A minibinder against a Chloroflexota NUDIX hydrolase

The surface covered on this NUDIX hydrolase from Chloroflexota consisted of a helix, bearing both nonpolar and charged side chains, and neighbouring loops rich in acidic residues. The binder was a helical protein of 92 residues. All structures and outcomes here were predictions, with no binding measurements behind them.

Target sequence: MILEEKTISSEIIYQGNVISLKVDTVELSNGIISTREIINHSGSVAIVALDNDNLSLLMVRQYRKAVEEAVLEVPAGTLEINEDPLICAHRELEEETGYAANHMEKIGSIMVSPGFLDEKTDIYFAKDLYLGNINPDDDEVLLLEKYSIQEILDLINREILTDAKTIAAIHYAIQKGKISI

Starting binder: SVSRAALVRRVIAVVKTYPENDEARRLRREDAAALEAYEKFEAAAATGDLDLTFNAYRKLVKAFRKARRRLRRRERRERGGDGDRDRDRDRN

The two are predicted to dock like this:
């Protein structure tokens, strides 16, 4: 209540395929009027996919234009409008890796950057993988890579792997006892 | 415990809600590829086969995504939009 900011007005500045940008005029609890630049996003999933050797994770490497680098990540993707997050996790895993999972379970969630972005990522653990329908998107280029859990932790420690949702997902999986060193 | 058949029916029911909204109806009305993908999805879902339904669902999602991009490009041009470069690659 004291921390809540009352929306007085809202103006959409840009409406894209993935995000929209708005500026809200807000009133603080002390009566001060201010503005908030807010990016709206439909939400996302991230999947810690344990290979059947129980030692390795399926990872993807893809170019991220916003940072102009190829980035090593867990499989992940944006919810489509009206899409159930569990269904999305299955869909994104298969699209990006070619594998389906007999076990898929939510293990956590994160706010990505709530200072300006309303994206929430639901984190899933997948195991008992089997080869699914390999049909990659025409406009999607990514590499499937397999790493031991220890290799991933080393990459994180050396700050070579720095993708926030990936780091969070790996540590959720360890903390929940789904994977171990 | 819930039978496998009941679980399969429940999953198909959840997936069938995906295209049941006003935006999806607009996409089907205004985009031929979106309509085709929707018709194939409905046919697959009607079989009650989970694998067929889920494969068609994935194709429907891709088709709607592409249709949404095409519609937004058209709307930008109609509002006096720019000499538009392909902004459909925002996700990269």

Initially, binder helix 4 laid Phe54, Tyr57 and Val61 across target Ile87 and Arg91, while its arginines reached target Glu80 and Glu94. Binder helix 1 lay alongside. Each mutant carried swaps in the binder and was compared with the current lead, the best design up to that point.

The first mutant changed arginine 65 to valine and arginine 72 to leucine, and predicted affinity fell. These helix 4 arginines had supplied a salt bridge to target Glu80 and a hydrogen bond to target Asn17, respectively. Nonpolar side chains can make neither, which may explain why no reliable pose emerged.

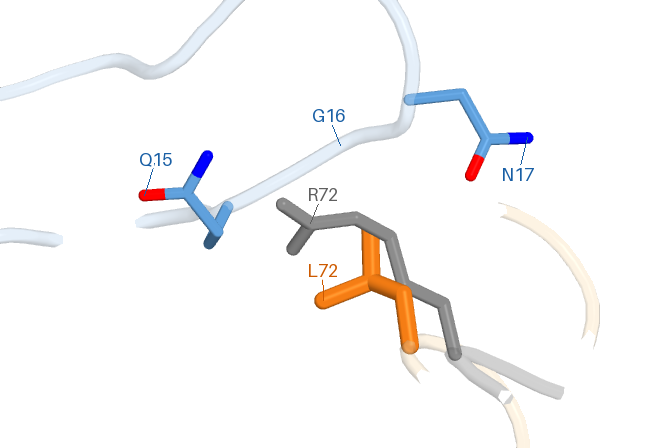
Arginine 72 to leucine near target Gln15, Gly16 and Asn17, with the old side chain gray, the new one orange and target residues blue. Throughout, dashed lines are the polar contacts of just the one model drawn; the text follows the consensus of the predictions, so the two can differ.

Swapping arginine 58 to methionine and lysine 62 to arginine was predicted to be beneficial. Met58 traded a salt bridge with target Glu94 for packing against target Arg91, Glu94 and Ile134. Where the lysine had only grazed a loop, Arg62 hydrogen-bonded to the backbone of target Asn135 and rested against target Asp137. Either swap could have helped, and both entered the current lead.

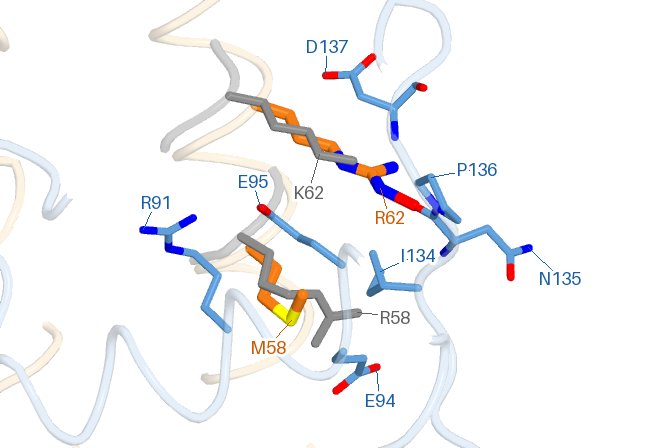
Arginine 58 to methionine and lysine 62 to arginine, with target Glu94, Ile134 and Asn135.

With methionine 58 to threonine, lysine 66 to valine and arginine 72 to glutamate, the modelled interaction got weaker. The binder could not be placed confidently. Threonine probably lacked methionine's reach, valine could not keep the salt bridge to target Asp137, and glutamate brought negative charge toward an acidic surface.

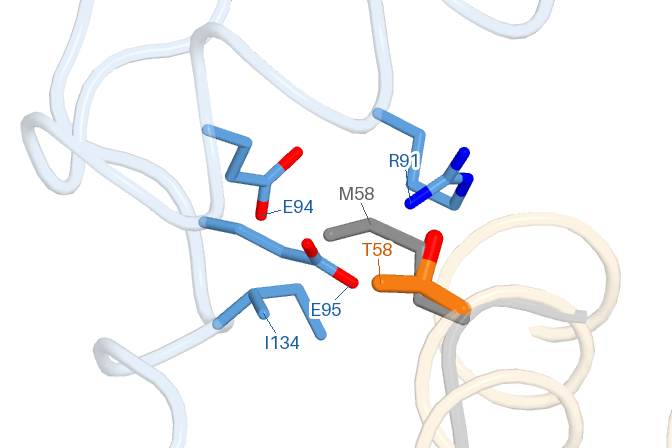
Methionine 58 to threonine, with target Arg91, Glu94 and Ile134.

Changing tyrosine 18 to histidine and tyrosine 57 to glutamate had a strongly negative predicted effect. Tyr18, in helix 1, had leaned on target Glu80, while Tyr57 had hydrogen-bonded to target Glu83 and covered target Ile87. The new pose was uncertain, but a carboxylate at 57 would plausibly repel target Glu83.

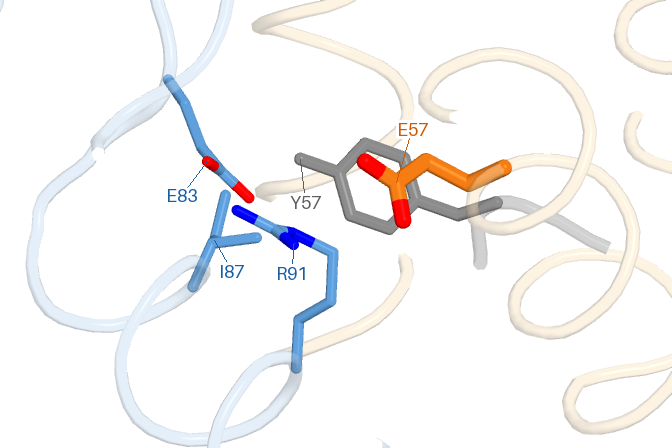
Tyrosine 57 to glutamate, with target Glu83 and Ile87.

A mutant combining tyrosine 57 to phenylalanine, arginine 62 to phenylalanine and arginine 72 to lysine saw predicted affinity fall sharply. No dependable arrangement was found, perhaps because the phenylalanines could not donate the hydrogen bonds to target Glu83 and the backbone of target Asn135.

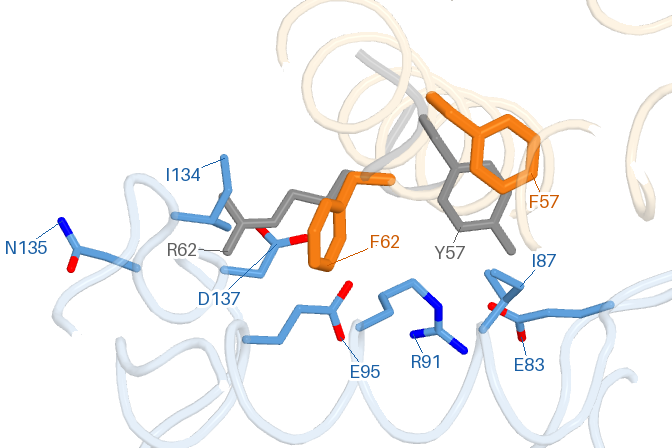
Tyrosine 57 and arginine 62 to phenylalanine, overlaid on the earlier pose, with target Glu83 and Asn135.

Valine 14 to isoleucine, threonine 17 to isoleucine and tyrosine 57 to phenylalanine were together predicted to be deleterious. Ile14 still touched target Asp84, and Ile17 gained a backbone hydrogen bond to target Asn82. Phe57 preserved the ring's packing but lost the bond to target Glu83, making the missing hydroxyl the likeliest cost.

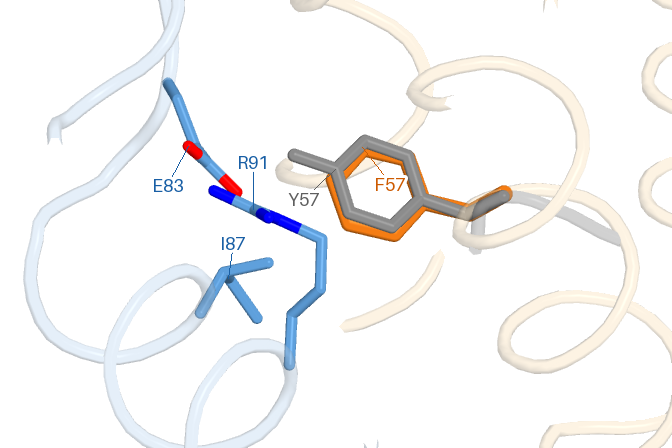
Tyrosine 57 to phenylalanine, with target Glu83 and Ile87.

After swaps of threonine 17 to leucine, phenylalanine 54 to leucine and asparagine 55 to tyrosine, predicted affinity decreased. Leu17 made a backbone hydrogen bond to target Asn82, and Tyr55 settled against target Asn133 and Ile134. Leu54, however, lost the ring's hold on target His90 and Arg91, which apparently outweighed those gains.

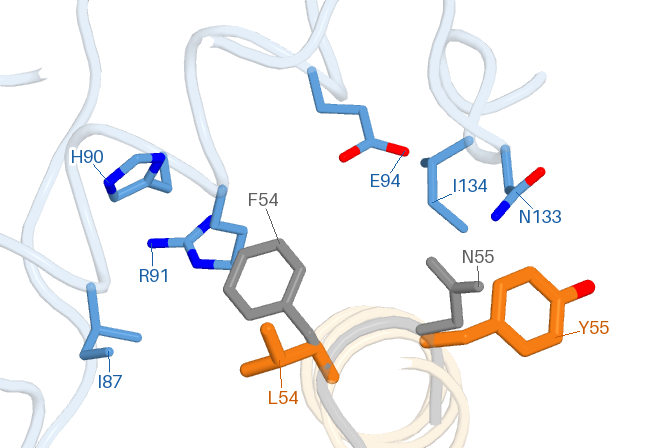
Asparagine 55 to tyrosine and phenylalanine 54 to leucine, with target His90, Arg91 and Ile134.

The modelled interaction got much weaker with valine 15 to threonine and tyrosine 57 to methionine. Both original residues had touched target Ile87. The mutant had no trustworthy pose, possibly because threonine added polarity beside that nonpolar residue and methionine offered neither ring nor hydroxyl.

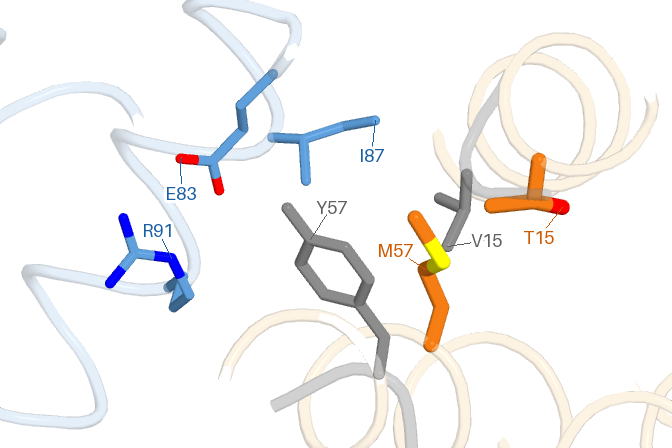
Tyrosine 57 to methionine and valine 15 to threonine, with target Glu83 and Ile87.

Swapping glutamate 23 to arginine and tyrosine 57 to aspartate was predicted to be highly deleterious, and left the binder's placement unresolved. Glu23, in helix 2, had only brushed target Ile81, so suspicion fell on Asp57, a short acid replacing the partner of target Glu83.

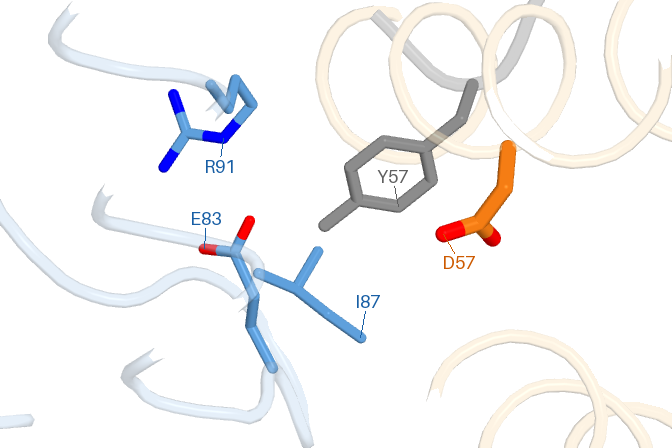
Tyrosine 57 to aspartate, with target Glu83 and Ile87.

For methionine 58 to tyrosine, arginine 62 to isoleucine and arginine 68 to lysine, the predicted effect was strongly negative. Without a credible pose, the reasons remained tentative. A rigid ring may have fitted poorly between target Arg91 and Ile134, isoleucine could not bond to target Asn135 as arginine had, and lysine may have altered the salt bridge to target Glu80.

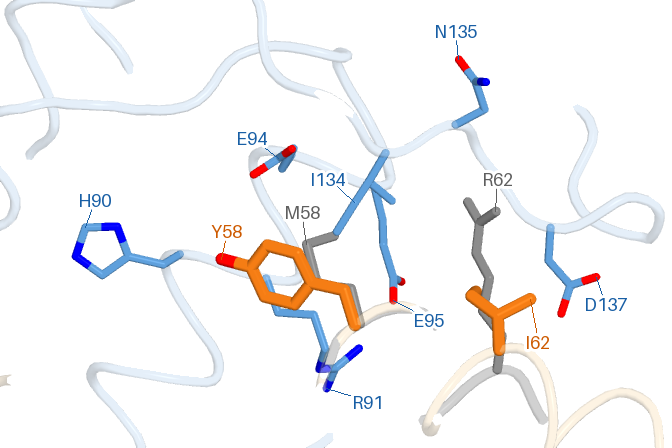
Methionine 58 to tyrosine and arginine 62 to isoleucine, with target Arg91, Ile134 and Asn135.

Predicted affinity fell when tyrosine 57 to phenylalanine was paired with arginine 72 to lysine. Phe57 kept target Ile87 but lost target Glu83, and Lys72 only skimmed the loop around target Asn17. Binder Arg10 gained a salt bridge to target Asp84, while binder Val15 left target Ile87. The tyrosine hydroxyl again seemed important.

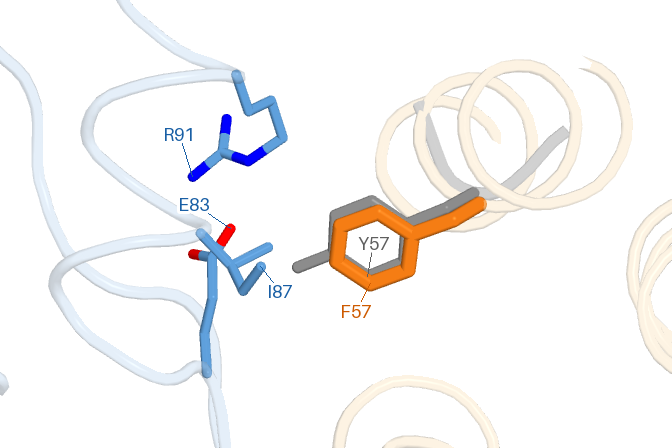
Tyrosine 57 to phenylalanine, with target Glu83, Ile87 and Arg91.

With phenylalanine 54 to leucine, valine 61 to lysine and arginine 69 to tyrosine, predicted affinity decreased steeply. No convincing complex was modelled. The swaps removed the ring beside target His90 and the salt bridge from Arg69 to target Asp139, and probably put positive charge against target Arg91, where valine had sat.

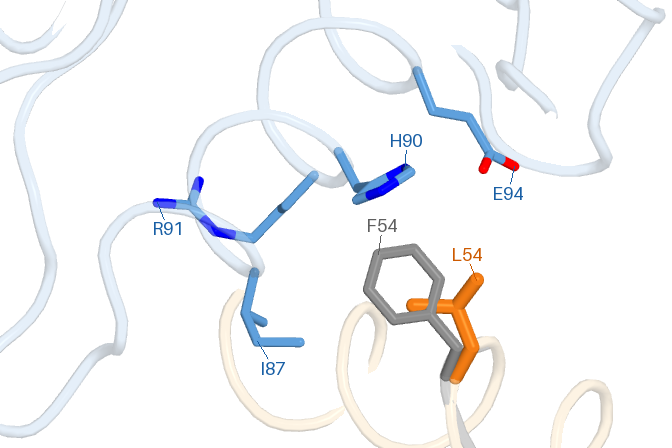
Phenylalanine 54 to leucine, overlaid on the earlier pose, with target His90 and Arg91.

Glutamate 20 to asparagine, asparagine 21 to valine and arginine 62 to asparagine were jointly predicted to be neutral, so the current lead stood. Positions 20 and 21 had little contact to lose. The pose shifted, and Asn62 hydrogen-bonded to the backbone of target Pro136, suggesting that a shorter donor could also serve this loop.

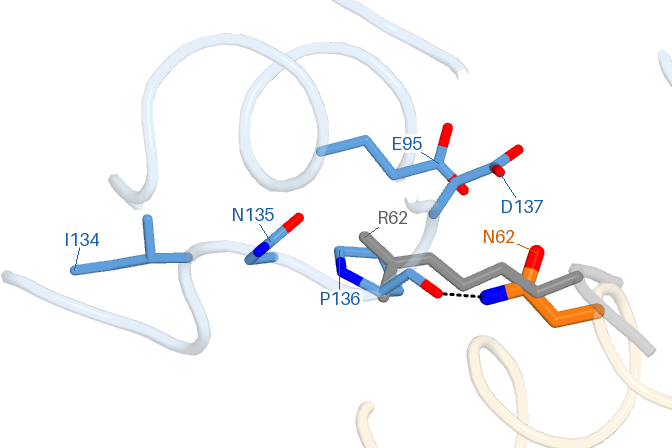
Arginine 62 to asparagine, with target Asn135, Pro136 and Asp137.

On swapping tyrosine 18 to asparagine and arginine 72 to tyrosine, predicted affinity rose sharply. Tyr72 hydrogen-bonded to target Tyr14 and lay against target Gly16 and Asn17. Asn18 made little contact, but its smaller size may have let helix 1 resettle: binder Ser1, Val2 and Leu7 gained packing, while binder Val14 and Val15 lost some. Both swaps were carried forward.

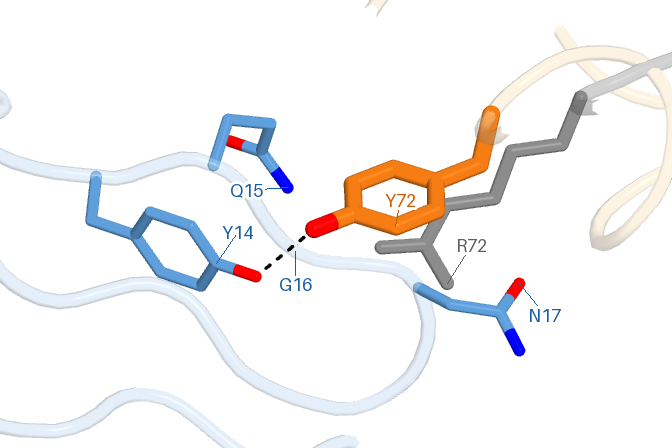
Arginine 72 to tyrosine, with target Tyr14, Gly16 and Asn17.

Arginine 10 to glutamate with glutamate 23 to lysine made the modelled interaction much weaker. In helix 1, Glu10 lost the salt bridge to target Asp84 and the packing against target Leu86, while Lys23 lost touch with target Ile81. Repulsion between Glu10 and target Asp84 was a plausible contributor.

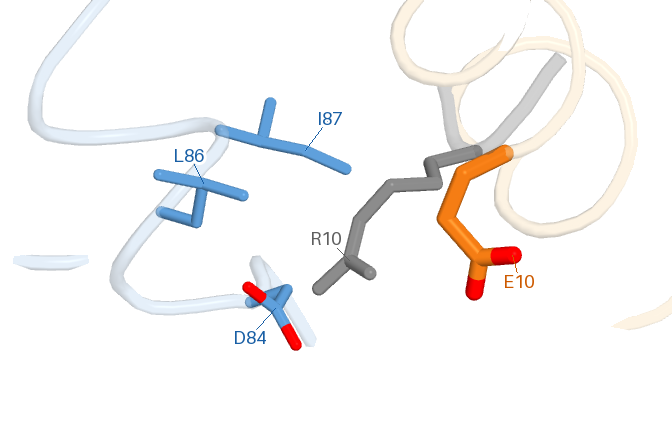
Arginine 10 to glutamate, with target Asp84, Leu86 and Ile87.

The predicted effect of arginine 28 to methionine, phenylalanine 54 to tryptophan and tyrosine 72 to arginine was positive. Position 28 had no lasting target contact before or after. Trp54 spanned target Ile87, His90 and Arg91 and hydrogen-bonded to target Glu94, as an indole can and a phenyl ring cannot. Arg72 exchanged the bond to target Tyr14 for one to the backbone of target Gly16. Tryptophan's share could not be separated out, and all three swaps joined the current lead.

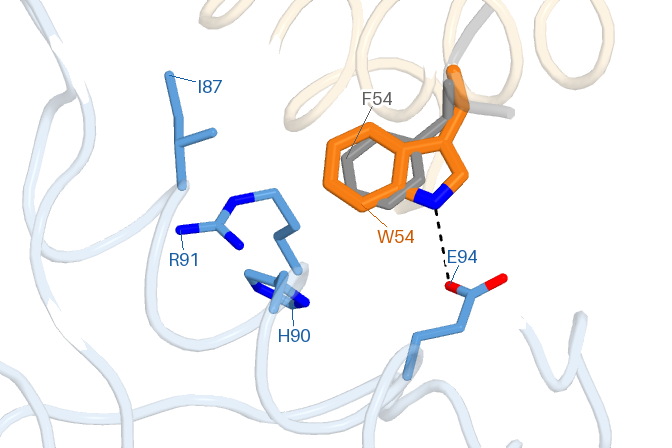
Phenylalanine 54 to tryptophan, with target Ile87, His90, Arg91 and Glu94.

Changing arginine 10 to methionine and arginine 68 to isoleucine left predicted affinity essentially unchanged. Met10 still packed against target Leu86 and Ile87, and Ile68 against target Ile81. Polar links to target Asp84 and Asn17 disappeared, perhaps offset by a new salt bridge from binder Arg65 to target Glu95. Neither swap was kept.

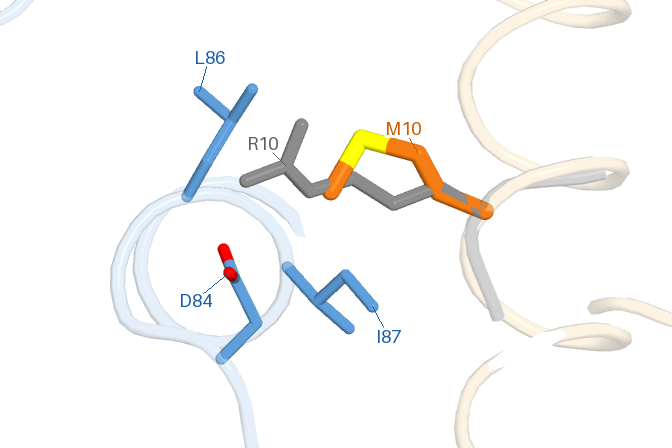
Arginine 10 to methionine, with target Asp84, Leu86 and Ile87.

The best design therefore differed from the start by Asn18, Met28, Trp54, Met58 and Arg62. Its interface was confidently modelled, and its predicted affinity had increased greatly.

Final binder: SVSRAALVRRVIAVVKTNPENDEARRLMREDAAALEAYEKFEAAAATGDLDLTWNAYMKLVRAFRKARRRLRRRERRERGGDGDRDRDRDRN

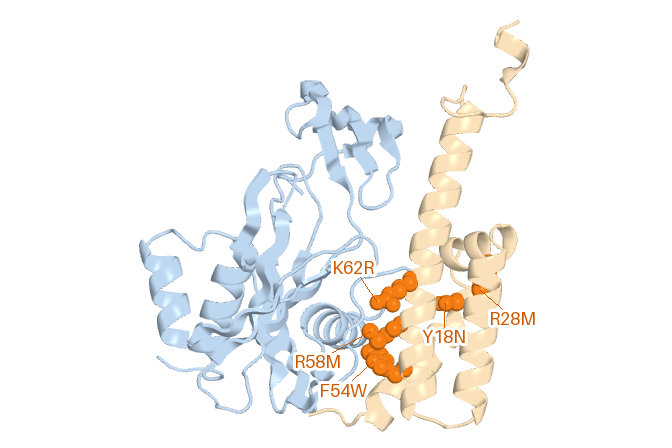
The final complex, with the target pale blue, the binder pale orange and side chains that differ from the start as orange spheres.

The predictions favored a binder whose helix 4 combined packing with hydrogen bonding: tryptophan at 54 against the target helix, tyrosine at 57 reaching target Glu83, flexible methionine at 58, and a donor at 62 for the target loop backbone. They also favored retaining small, nonpolar Val61 and the basic residues at 65, 66 and 69 that faced target acids. Asparagine suited binder position 18, arginine or tyrosine served at 72, and arginine or methionine at 10. Because swaps always came in groups, these preferences remained inferences. On the same terms, the choices to avoid were any tested replacement of Tyr57, leucine at 54, nonpolar residues at 62, and acidic side chains at 10 or 57, next to the target's own carboxylates.